Side-chain replacements in a minibinder against a sunflower phytocyanin domain

The target was a phytocyanin domain, a cupredoxin, from Helianthus annuus.

Target sequence: MKANNPSTKIMRLNLVVVTAIAMAYAQIPATLSFYIHLVGGKAWDVPSKPNHYETWAKGEKFTKDDILVFDFCTGMHTVAEVPKVAYDTCNTTAAKTIETLGPTTVTVSNVGMYFFICTKHCQSGQKVAIDVKPS

Starting minibinder sequence: MIYLKNLKGTKDGNELVIEGEHEDLKIEIHQKDEPDYYKMILKVSKDGKLKAEDSFDVPKEDLENGKEEKYDNIFQKKLEEMVEKVKKQ

Structure prediction before any mutation:
């Protein structure tokens, strides 16, 4: 599905996304400054090219305590953090949690690799590997 | 459509401030978490000087009742009008 064409990119940093960030940030100790990453650059959807998310991630710099925003309409996609093996094979049974309400925010509190998939469309390339560096 | 890059957030009590860049403009989005509503304050700066500011309130009940599209339209319209105004200065 081509869910997000240029004219529908109004989902980028809209009120719902801002509120989702505020809710995620409310659980973080006060006075932190952090970067916000819109996963995929605009929306969390089925990519037209298999390497879309890899290319996007290579162009970003992720540091500890940054926030990832997966912007999607509830019911269209999911966000699941998985181990690398499950990421490579699109195996949903190893997911720590499966987030079904869009938008979803994730705070990357630890240095290292994170792997996220959409449980519905991982085989279509809707997955991303995030390499988080120290602050 | 306003595309923002270099998005940064800061929490200060009940207020979240998100800032980003659109072309040579700095965009700030402030959300104050009040008991029954969010107060949204939008600021556009150029060359380190505040050039436009606008605000609106979003009742929390309306977000719970699925009326978010109305306020998202207000948010987008205000931001676009502010950016256009500043570009013409």
């Amino acid at each position: 599905m081509k869910a997000n064409n240029p004219s529908t990119k109004i989902m980028r940093l809209n009120l719902v996304v801002v509120t989702a960030i505020a809710m995620a940030y409310a659980q973080i100790p006060a006075t932190l400054s952090f970067y916000i990453h819109l996963v995929g650059g605009k929306a969390w959807d089925v990519p037209s090219k298999p390497n879309h998310y890899e290319t996007w991630a290579k162009g970003e710099k992720f540091t500890k305590d940054d926030i990832l925003v997966f912007d999607f309409c509830t019911g269209m996609h999911t966000v699941a953090e998985v181990p690398k093996v499950a990421y490579d094979t699109c195996n949903t049974t190893a997911a720590k949690t499966i987030e079904t309400l869009g938008p979803t925010t994730v705070t990357v509190s630890n240095v290292g690799m994170y792997f996220f998939i959409c449980t519905k469309h991982c085989q279509s390339g809707q997955k991303v590997a995030i390499d988080v560096k120290p602050s | 459509m306003i595309y923002l890059k270099n998005l940064k957030g800061t929490k200060d009590g009940n207020e979240l401030v998100i800032e980003g860049e659109h072309e040579d403009l700095k965009i700030e989005i402030h959300q104050k978490d009040e008991p029954d509503y969010y107060k949204m304050i939008l600021k556009v700066s150029k060359d380190g000087k505040l050039k436009a500011e606008d605000s609106f309130d979003v009742p929390k009940e309306d977000l719970e009742n699925g009326k978010e599209e109305k306020y998202d339209n207000i948010f987008q319209k205000k931001l676009e009008e502010m950016v256009e105004k500043v570009k013409k200065q």

All structures and binding effects described here were model predictions, and experiments might show something different.

1. The first step made Tyr3Asp + Phe75Tyr in the binder. Tyr3, in a loop, had rested against target Arg12, and Phe75, in helix 2, against target Asn14. The variant was a better predicted binder and became the best design so far. Asp3 still touched Arg12, while Tyr75 met target Met11, Leu13, Asn14 and Leu15 and hydrogen-bonded to the Leu13 backbone. Binder Ile2 also paired with the backbone of target Ile10. The new hydroxyl may have anchored this stretch of target, although this step alone could not separate the replacements.

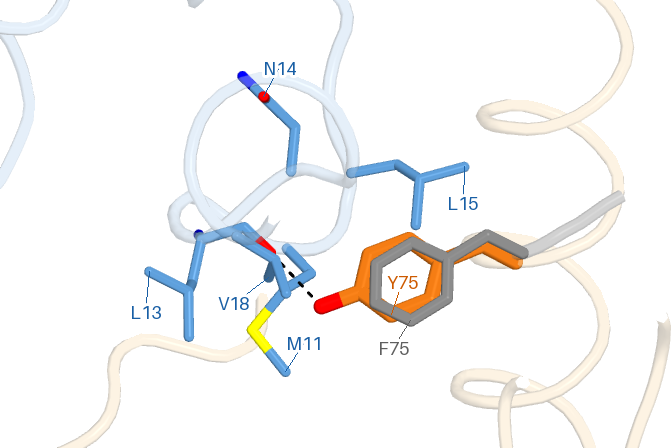
Binder Phe75Tyr, with the old side chain in gray, the new one in orange, and target Met11, Leu13, Asn14, Leu15 and Val18 in blue. In every panel, a dashed line is a polar contact in that particular model; the text counts only contacts that most of the models share.

2. Tyr75Phe removed the hydroxyl that bonded to the backbone of target Leu13. This gave a poorer predicted binder, so tyrosine stayed. Phenylalanine still touched target Met11, Asn14 and Leu15 but lost Leu13. Because binder Asp3 was unchanged, the comparison isolated the hydroxyl, whose value probably lay in that hydrogen bond.

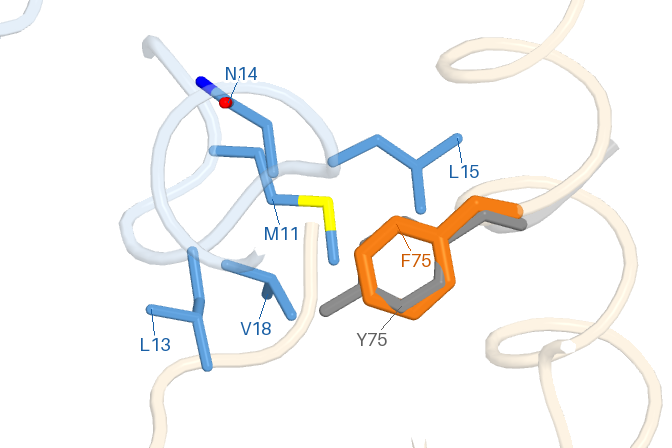
Binder Tyr75Phe beside target Met11, Leu13, Asn14 and Leu15.

3. Glu80Gln neutralized a helix 2 residue that lay against target Ile10. The result was a poorer predicted binder and was dropped. Gln80 made no lasting target contact, and binder Tyr75 lost target Met11. The side chains are similar in size, which suggested a role for charge, but the contacts did not explain it.

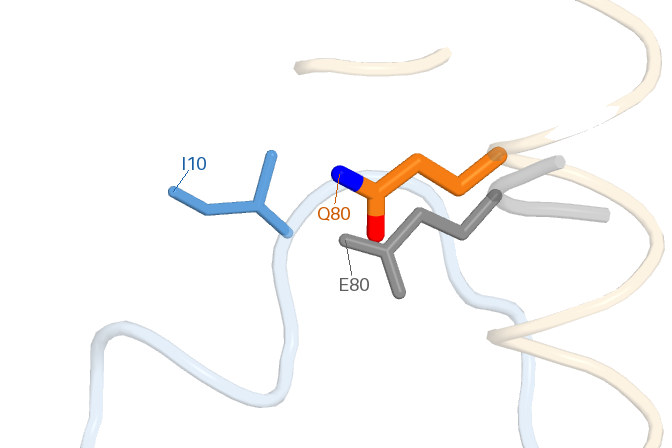
Binder Glu80Gln near target Ile10.

4. Asp12Tyr + Leu79Ile changed a strand 1 residue hydrogen-bonded to target Thr31 and a helix 2 residue touching target Met11. Together they produced a better predicted binder, and both were carried forward. Tyr12 lay against Thr31 without the hydrogen bond, and Ile79 remained on Met11. The aromatic ring or the altered branching may have fitted more closely, but neither was tested alone.

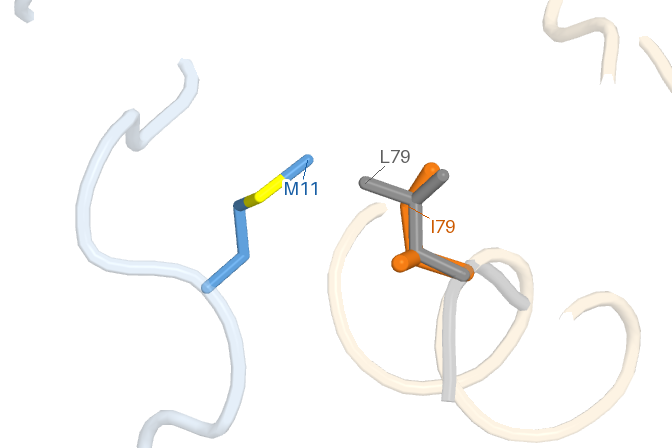
Binder Leu79Ile beside target Met11.

5. Tyr75Trp enlarged the ring that sat among target Met11, Leu13, Asn14 and Leu15. It made a far poorer predicted binder and was discarded. Tryptophan touched target Asn14, Leu15 and Val18, giving up Met11 and the bond to the Leu13 backbone. Binder Ile2 also lost its backbone bond to target Arg12. Extra aromatic surface apparently could not substitute for a well-placed hydroxyl.

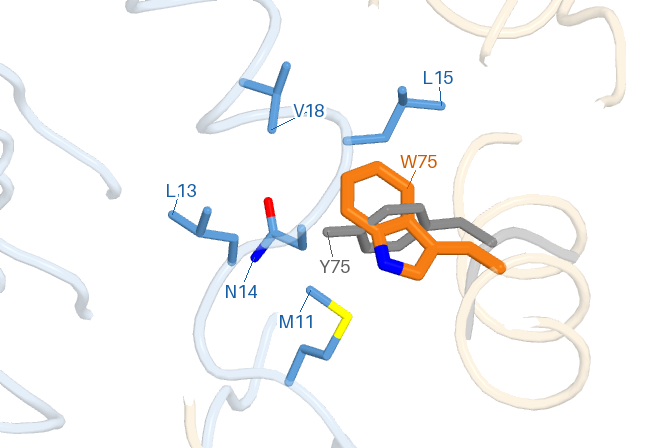
Binder Tyr75Trp among target Met11, Leu13, Asn14, Leu15 and Val18.

6. Asp72Asn + Gln76Asn altered helix 2. Asp72 had formed a salt bridge with target Lys9 and bonded to the backbone of target Leu15. Gln76 had touched target Lys9 and Met11 and bonded to the backbone at Ile10 and Met11. A poorer predicted binder resulted, and neither replacement was kept. Asn72 held Leu15 but lost the salt bridge, while the shorter Asn76 only touched Ile10. Lost charge, lost reach or both could have been responsible.

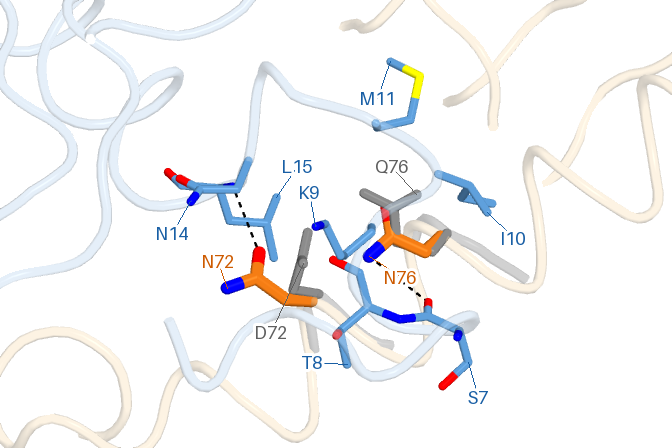
Binder Asp72Asn + Gln76Asn with target Lys9, Ile10, Met11, Asn14 and Leu15.

7. Asp3Asn + Gln76Ile replaced the loop aspartate, by now salt-bridged to target Arg12, and the glutamine bonded to the backbone of target Ile10 and Met11. This design was a poorer predicted binder and was set aside. Asn3 had no stable partner, Ile76 touched only Ile10, and binder Ile2 lost its backbone bond to that residue. Each replacement removed a polar interaction with the same target loop, so either may have loosened it.

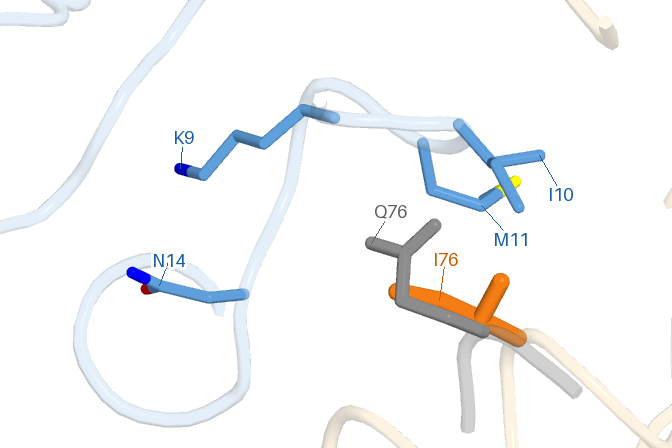
Binder Gln76Ile near target Lys9, Ile10, Met11 and Asn14.

8. Glu68Phe + Tyr75Phe changed helix 2 where Glu68 touched target Val16 and Tyr75 bonded to the backbone of target Leu13. The pair yielded a far poorer predicted binder and was rejected. Phe68 spread over target Leu15, Val16 and Thr19, but Phe75 retained only target Asn14. The added nonpolar contact evidently did not offset the missing hydroxyl, and Phe68 may have carried a cost of its own.

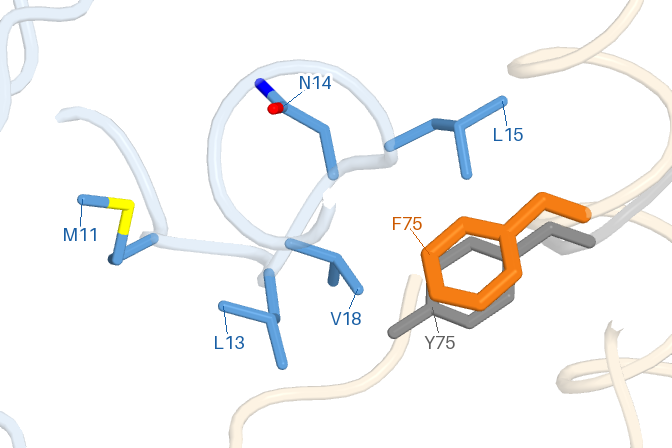
Binder Tyr75Phe with target Met11, Leu13, Asn14, Leu15 and Val18.

9. Gln31Asn + Ile79Leu shortened a strand 3 residue hydrogen-bonded to target Thr19 and restored leucine beside target Met11. The variant was a far poorer predicted binder and was not retained. Asn31 touched target Val18 in place of Thr19, while Leu79 still met Met11. The shorter amide probably could not reach Thr19, though its share of the loss was unresolved.

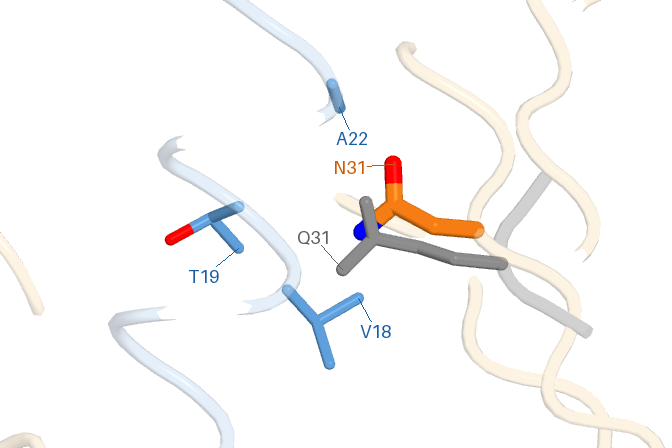
Binder Gln31Asn near target Val18, Thr19 and Ala22.

10. Ile27Tyr put an aromatic ring at a strand 3 position touching target Met11. This was a better predicted binder and became the best design so far. Tyr27 kept that contact, binder Met1 joined it on Met11, and binder Ile79 reached target Ile10. Methionine often sits favorably against aromatic rings, so the tyrosine may have given it a better seat.

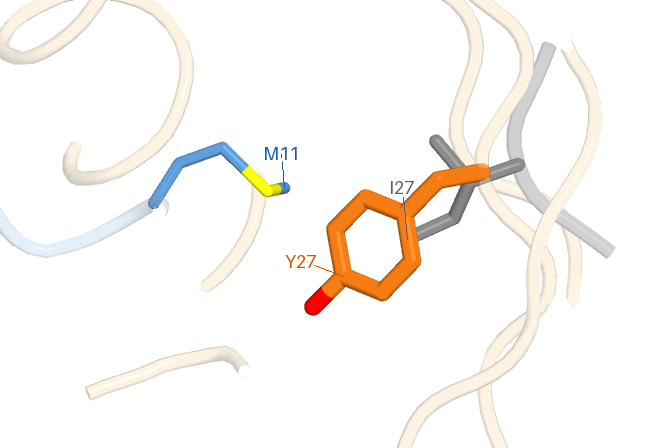
Binder Ile27Tyr beside target Met11.

11. Ile2Ser + Gln76Ser shrank two binder residues that held target Ile10 and Met11, with Ile2 also paired to the backbone of target Arg12. The outcome was a far poorer predicted binder, which was abandoned. The binder shifted on the target, Ser2 only grazed target Lys42, and Ser76 had no persistent contact. Small polar side chains probably left the target loop unsupported, although their separate effects were unknown.

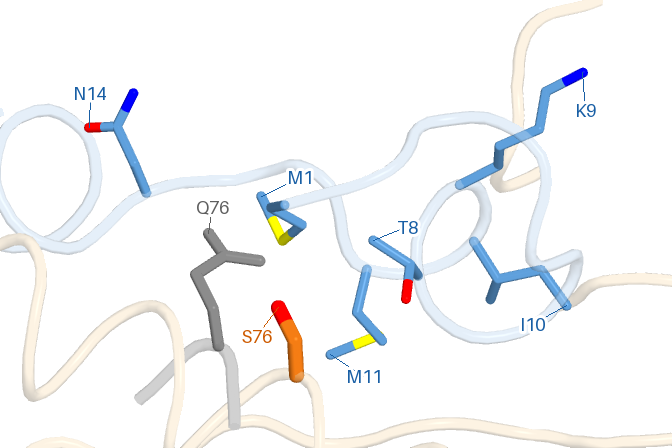
Binder Gln76Ser near target Lys9, Ile10, Met11 and Asn14.

12. Gly9Asn + Tyr27Pro changed the strand 1 glycine paired with the backbone of target Phe34 and the strand 3 ring on target Met11. It gave a far poorer predicted binder and was dropped. The binder could not be placed reliably, so no new contacts could be read. Proline lacks a backbone NH and may have disrupted its strand, or asparagine may have crowded the site of the glycine.

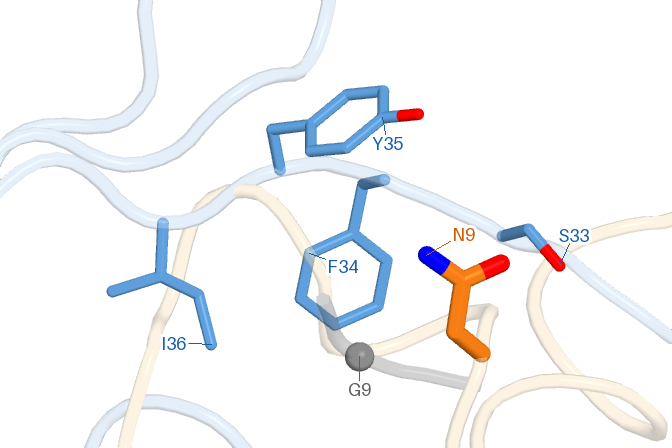
Binder Gly9Asn, with the variant laid onto the earlier design's pose, beside target Ser33, Phe34, Tyr35 and Ile36.

13. Ile18Leu moved the branch point of a strand 2 side chain nestled against target Val18, Ile21 and Ile36. The design was a far poorer predicted binder, and isoleucine remained. Leu18 kept Val18 and Ile21 but lost Ile36, and binder Ile79 lost target Met11. Isoleucine's shape seemed suited to bridging the target's helix and strand, showing how isomers can differ at an interface.

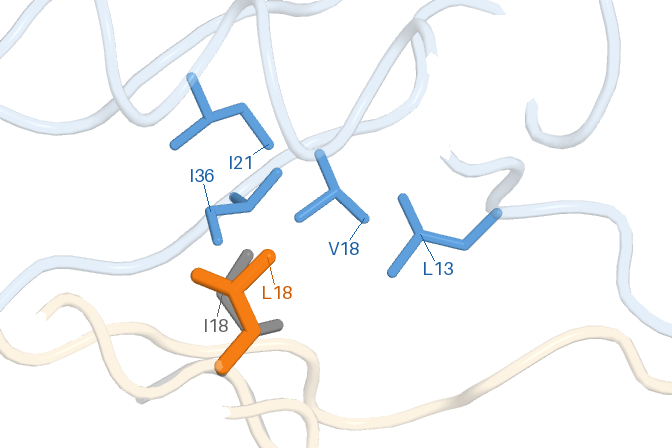
Binder Ile18Leu among target Leu13, Val18, Ile21 and Ile36.

14. Asp3Glu + Leu4Phe enlarged neighboring loop residues, the first salt-bridged to target Arg12 and the second touching target Met11. The combination was a poorer predicted binder and was not kept. Glu3 preserved the salt bridge, and Phe4 touched target Leu13 as well as Met11. These contacts did not explain the decline.

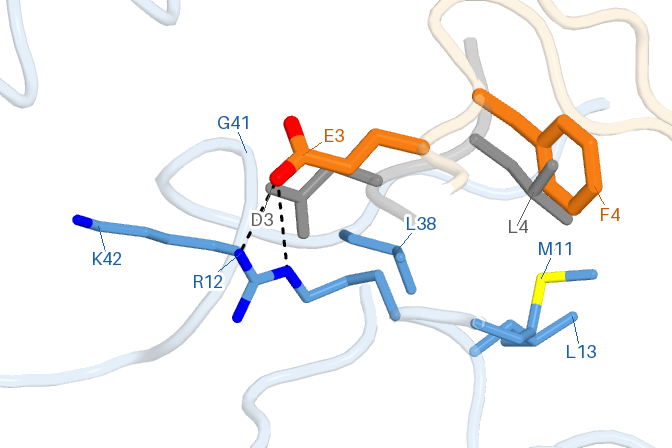
Binder Asp3Glu + Leu4Phe with target Met11, Arg12, Leu13, Leu38 and Lys42.

15. Gln76Met removed the amide that bonded to the backbone of target Ile10 and Met11. The variant was about as good a predicted binder as the best design so far, which stayed in place. Met76 made no such bonds but lay along target Lys9, Ile10, Met11 and Asn14. A long, flexible side chain could apparently compensate through packing, whereas the shorter ones tried earlier had reached little of this loop.

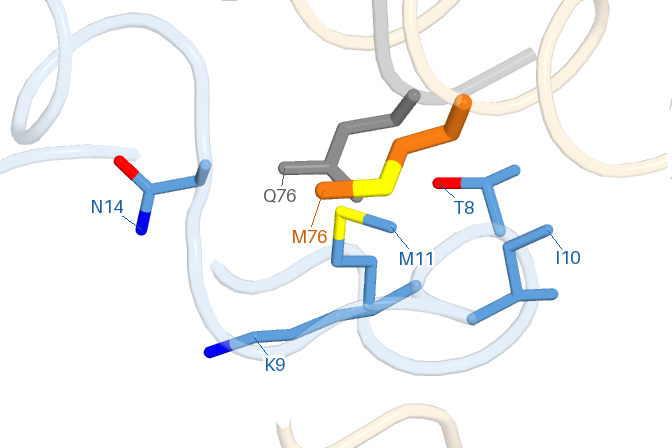
Binder Gln76Met beside target Lys9, Ile10, Met11 and Asn14.

16. Leu7Ile + Lys8Tyr changed the entry to strand 1. Leu7 had paired with the backbone of target Ile36 and touched both it and target Leu38, while Lys8 lay against target Tyr35. A better predicted binder emerged, and both replacements were adopted. Ile7 kept the same partners, whereas Tyr8 covered target Ser33, Phe34 and Tyr35 and hydrogen-bonded to Ser33. This broader hold on the target strand was a plausible cause, but the replacements were not tested separately.

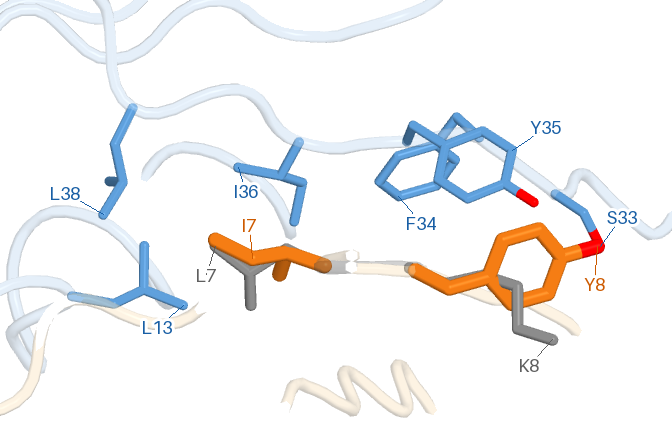
Binder Leu7Ile + Lys8Tyr along target Ser33, Phe34, Tyr35, Ile36 and Leu38.

17. Lys11Ile + Tyr27Asn altered strands 1 and 3. Lys11 had touched target Tyr25 and bonded to the backbone of target Ile28 and Leu32, and Tyr27 had rested on target Met11. This was a far poorer predicted binder and was discarded. No dependable arrangement of the complex emerged. Losing the lysine's long, amine-tipped chain or the ring beside Met11 could each have contributed.

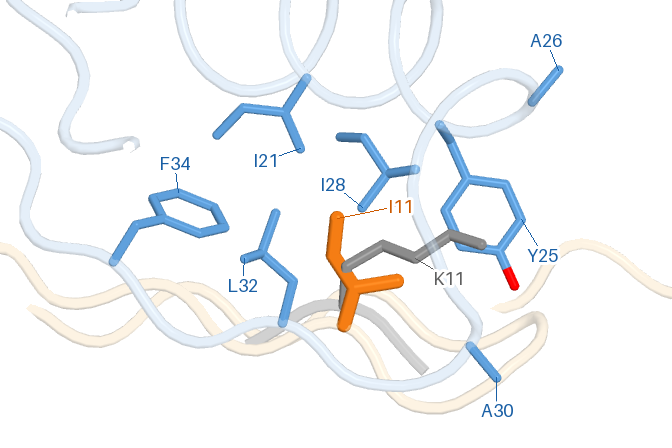
Binder Lys11Ile near target Tyr25, Ile28, Leu32 and Phe34.

18. Met1Phe + Tyr75Arg replaced the binder's first residue, which lay along target Lys9 through Arg12, and the tyrosine bonded to the backbone of target Leu13. The result, a far poorer predicted binder, was rejected. Its position on the target was too uncertain to assign contacts. A charged arginine may have suited the largely nonpolar tyrosine site badly, though Phe1 could also have been at fault.

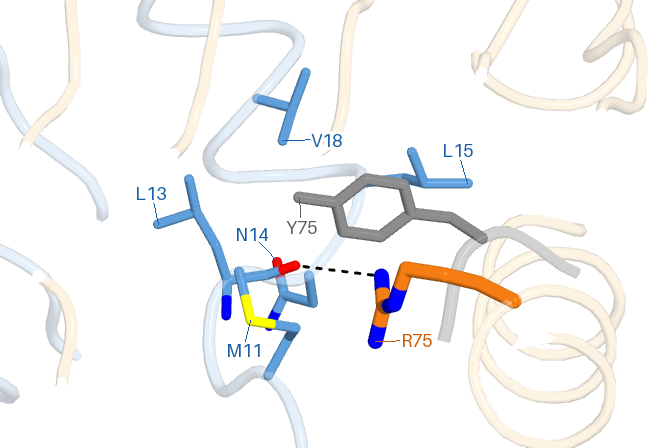
Binder Tyr75Arg with target Met11, Leu13, Asn14, Leu15 and Val18.

19. Ile7Val + Lys11Gln shortened the residue touching target Ile36 and Leu38 and the lysine engaging target Tyr25, Ile28 and Leu32. The pair made a poorer predicted binder and was not carried forward. Backbone pairing survived at both positions, but Val7 lost Leu38 and Gln11 lost the hydrogen bond to Ile28. Reduced reach at either site was a likely explanation.

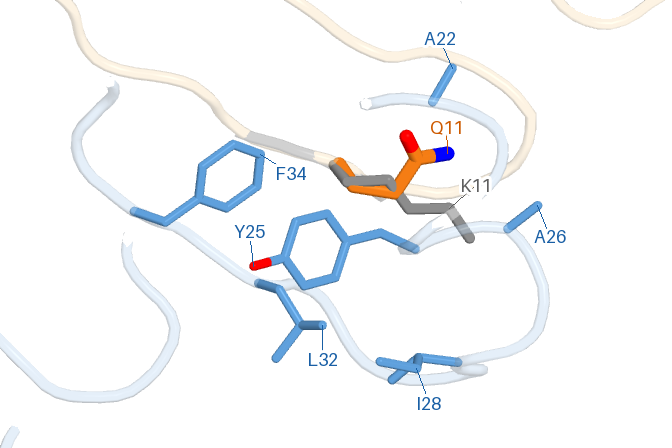
Binder Lys11Gln near target Tyr25, Ile28, Leu32 and Phe34.

The best design overall came from step 16 and carried Tyr3Asp + Leu7Ile + Lys8Tyr + Asp12Tyr + Ile27Tyr + Phe75Tyr + Leu79Ile. It was a far better predicted binder than the starting design, with a confidently modelled interface.

Final sequence: MIDLKNIYGTKYGNELVIEGEHEDLKYEIHQKDEPDYYKMILKVSKDGKLKAEDSFDVPKEDLENGKEEKYDNIYQKKIEEMVEKVKKQ

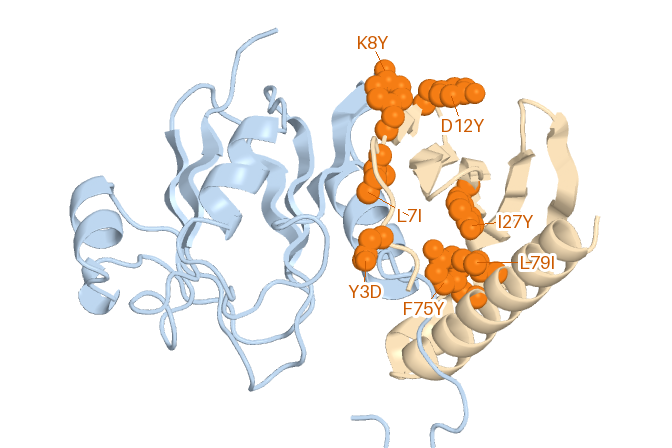
The whole final complex, with the target in pale blue, the binder in pale orange and the side chains that differ from the start as orange spheres.

The predictions favored a binder that enclosed the target segment from Lys9 to Leu15, particularly Met11. Single replacements supported binder Tyr75, whose hydroxyl reached the target backbone, Tyr27 over isoleucine beside target Met11, and Glu80 over glutamine. Binder position 76 appeared to need length, with glutamine and methionine serving about equally. Binder Met1, Ile2, Asp3, Asp72 and Ile79 completed this grip, although they were changed only in pairs.

Along target Leu32 to Leu38, the favored design paired backbones through binder Ile7, Gly9 and Lys11 and laid Tyr8 over the strand. Against the target helix, it used the specific shape of binder Ile18 and an amide long enough, at binder Gln31, to reach target Thr19.

The predictions argued most directly against phenylalanine or tryptophan at binder position 75, leucine at 18 and glutamine at 80. Less certainly, because the replacements came in pairs, they disfavored shorter side chains at binder positions 2, 7, 11, 31 and 76, neutral amides at 3 and 72, asparagine at 9, proline or asparagine at 27, and arginine at 75.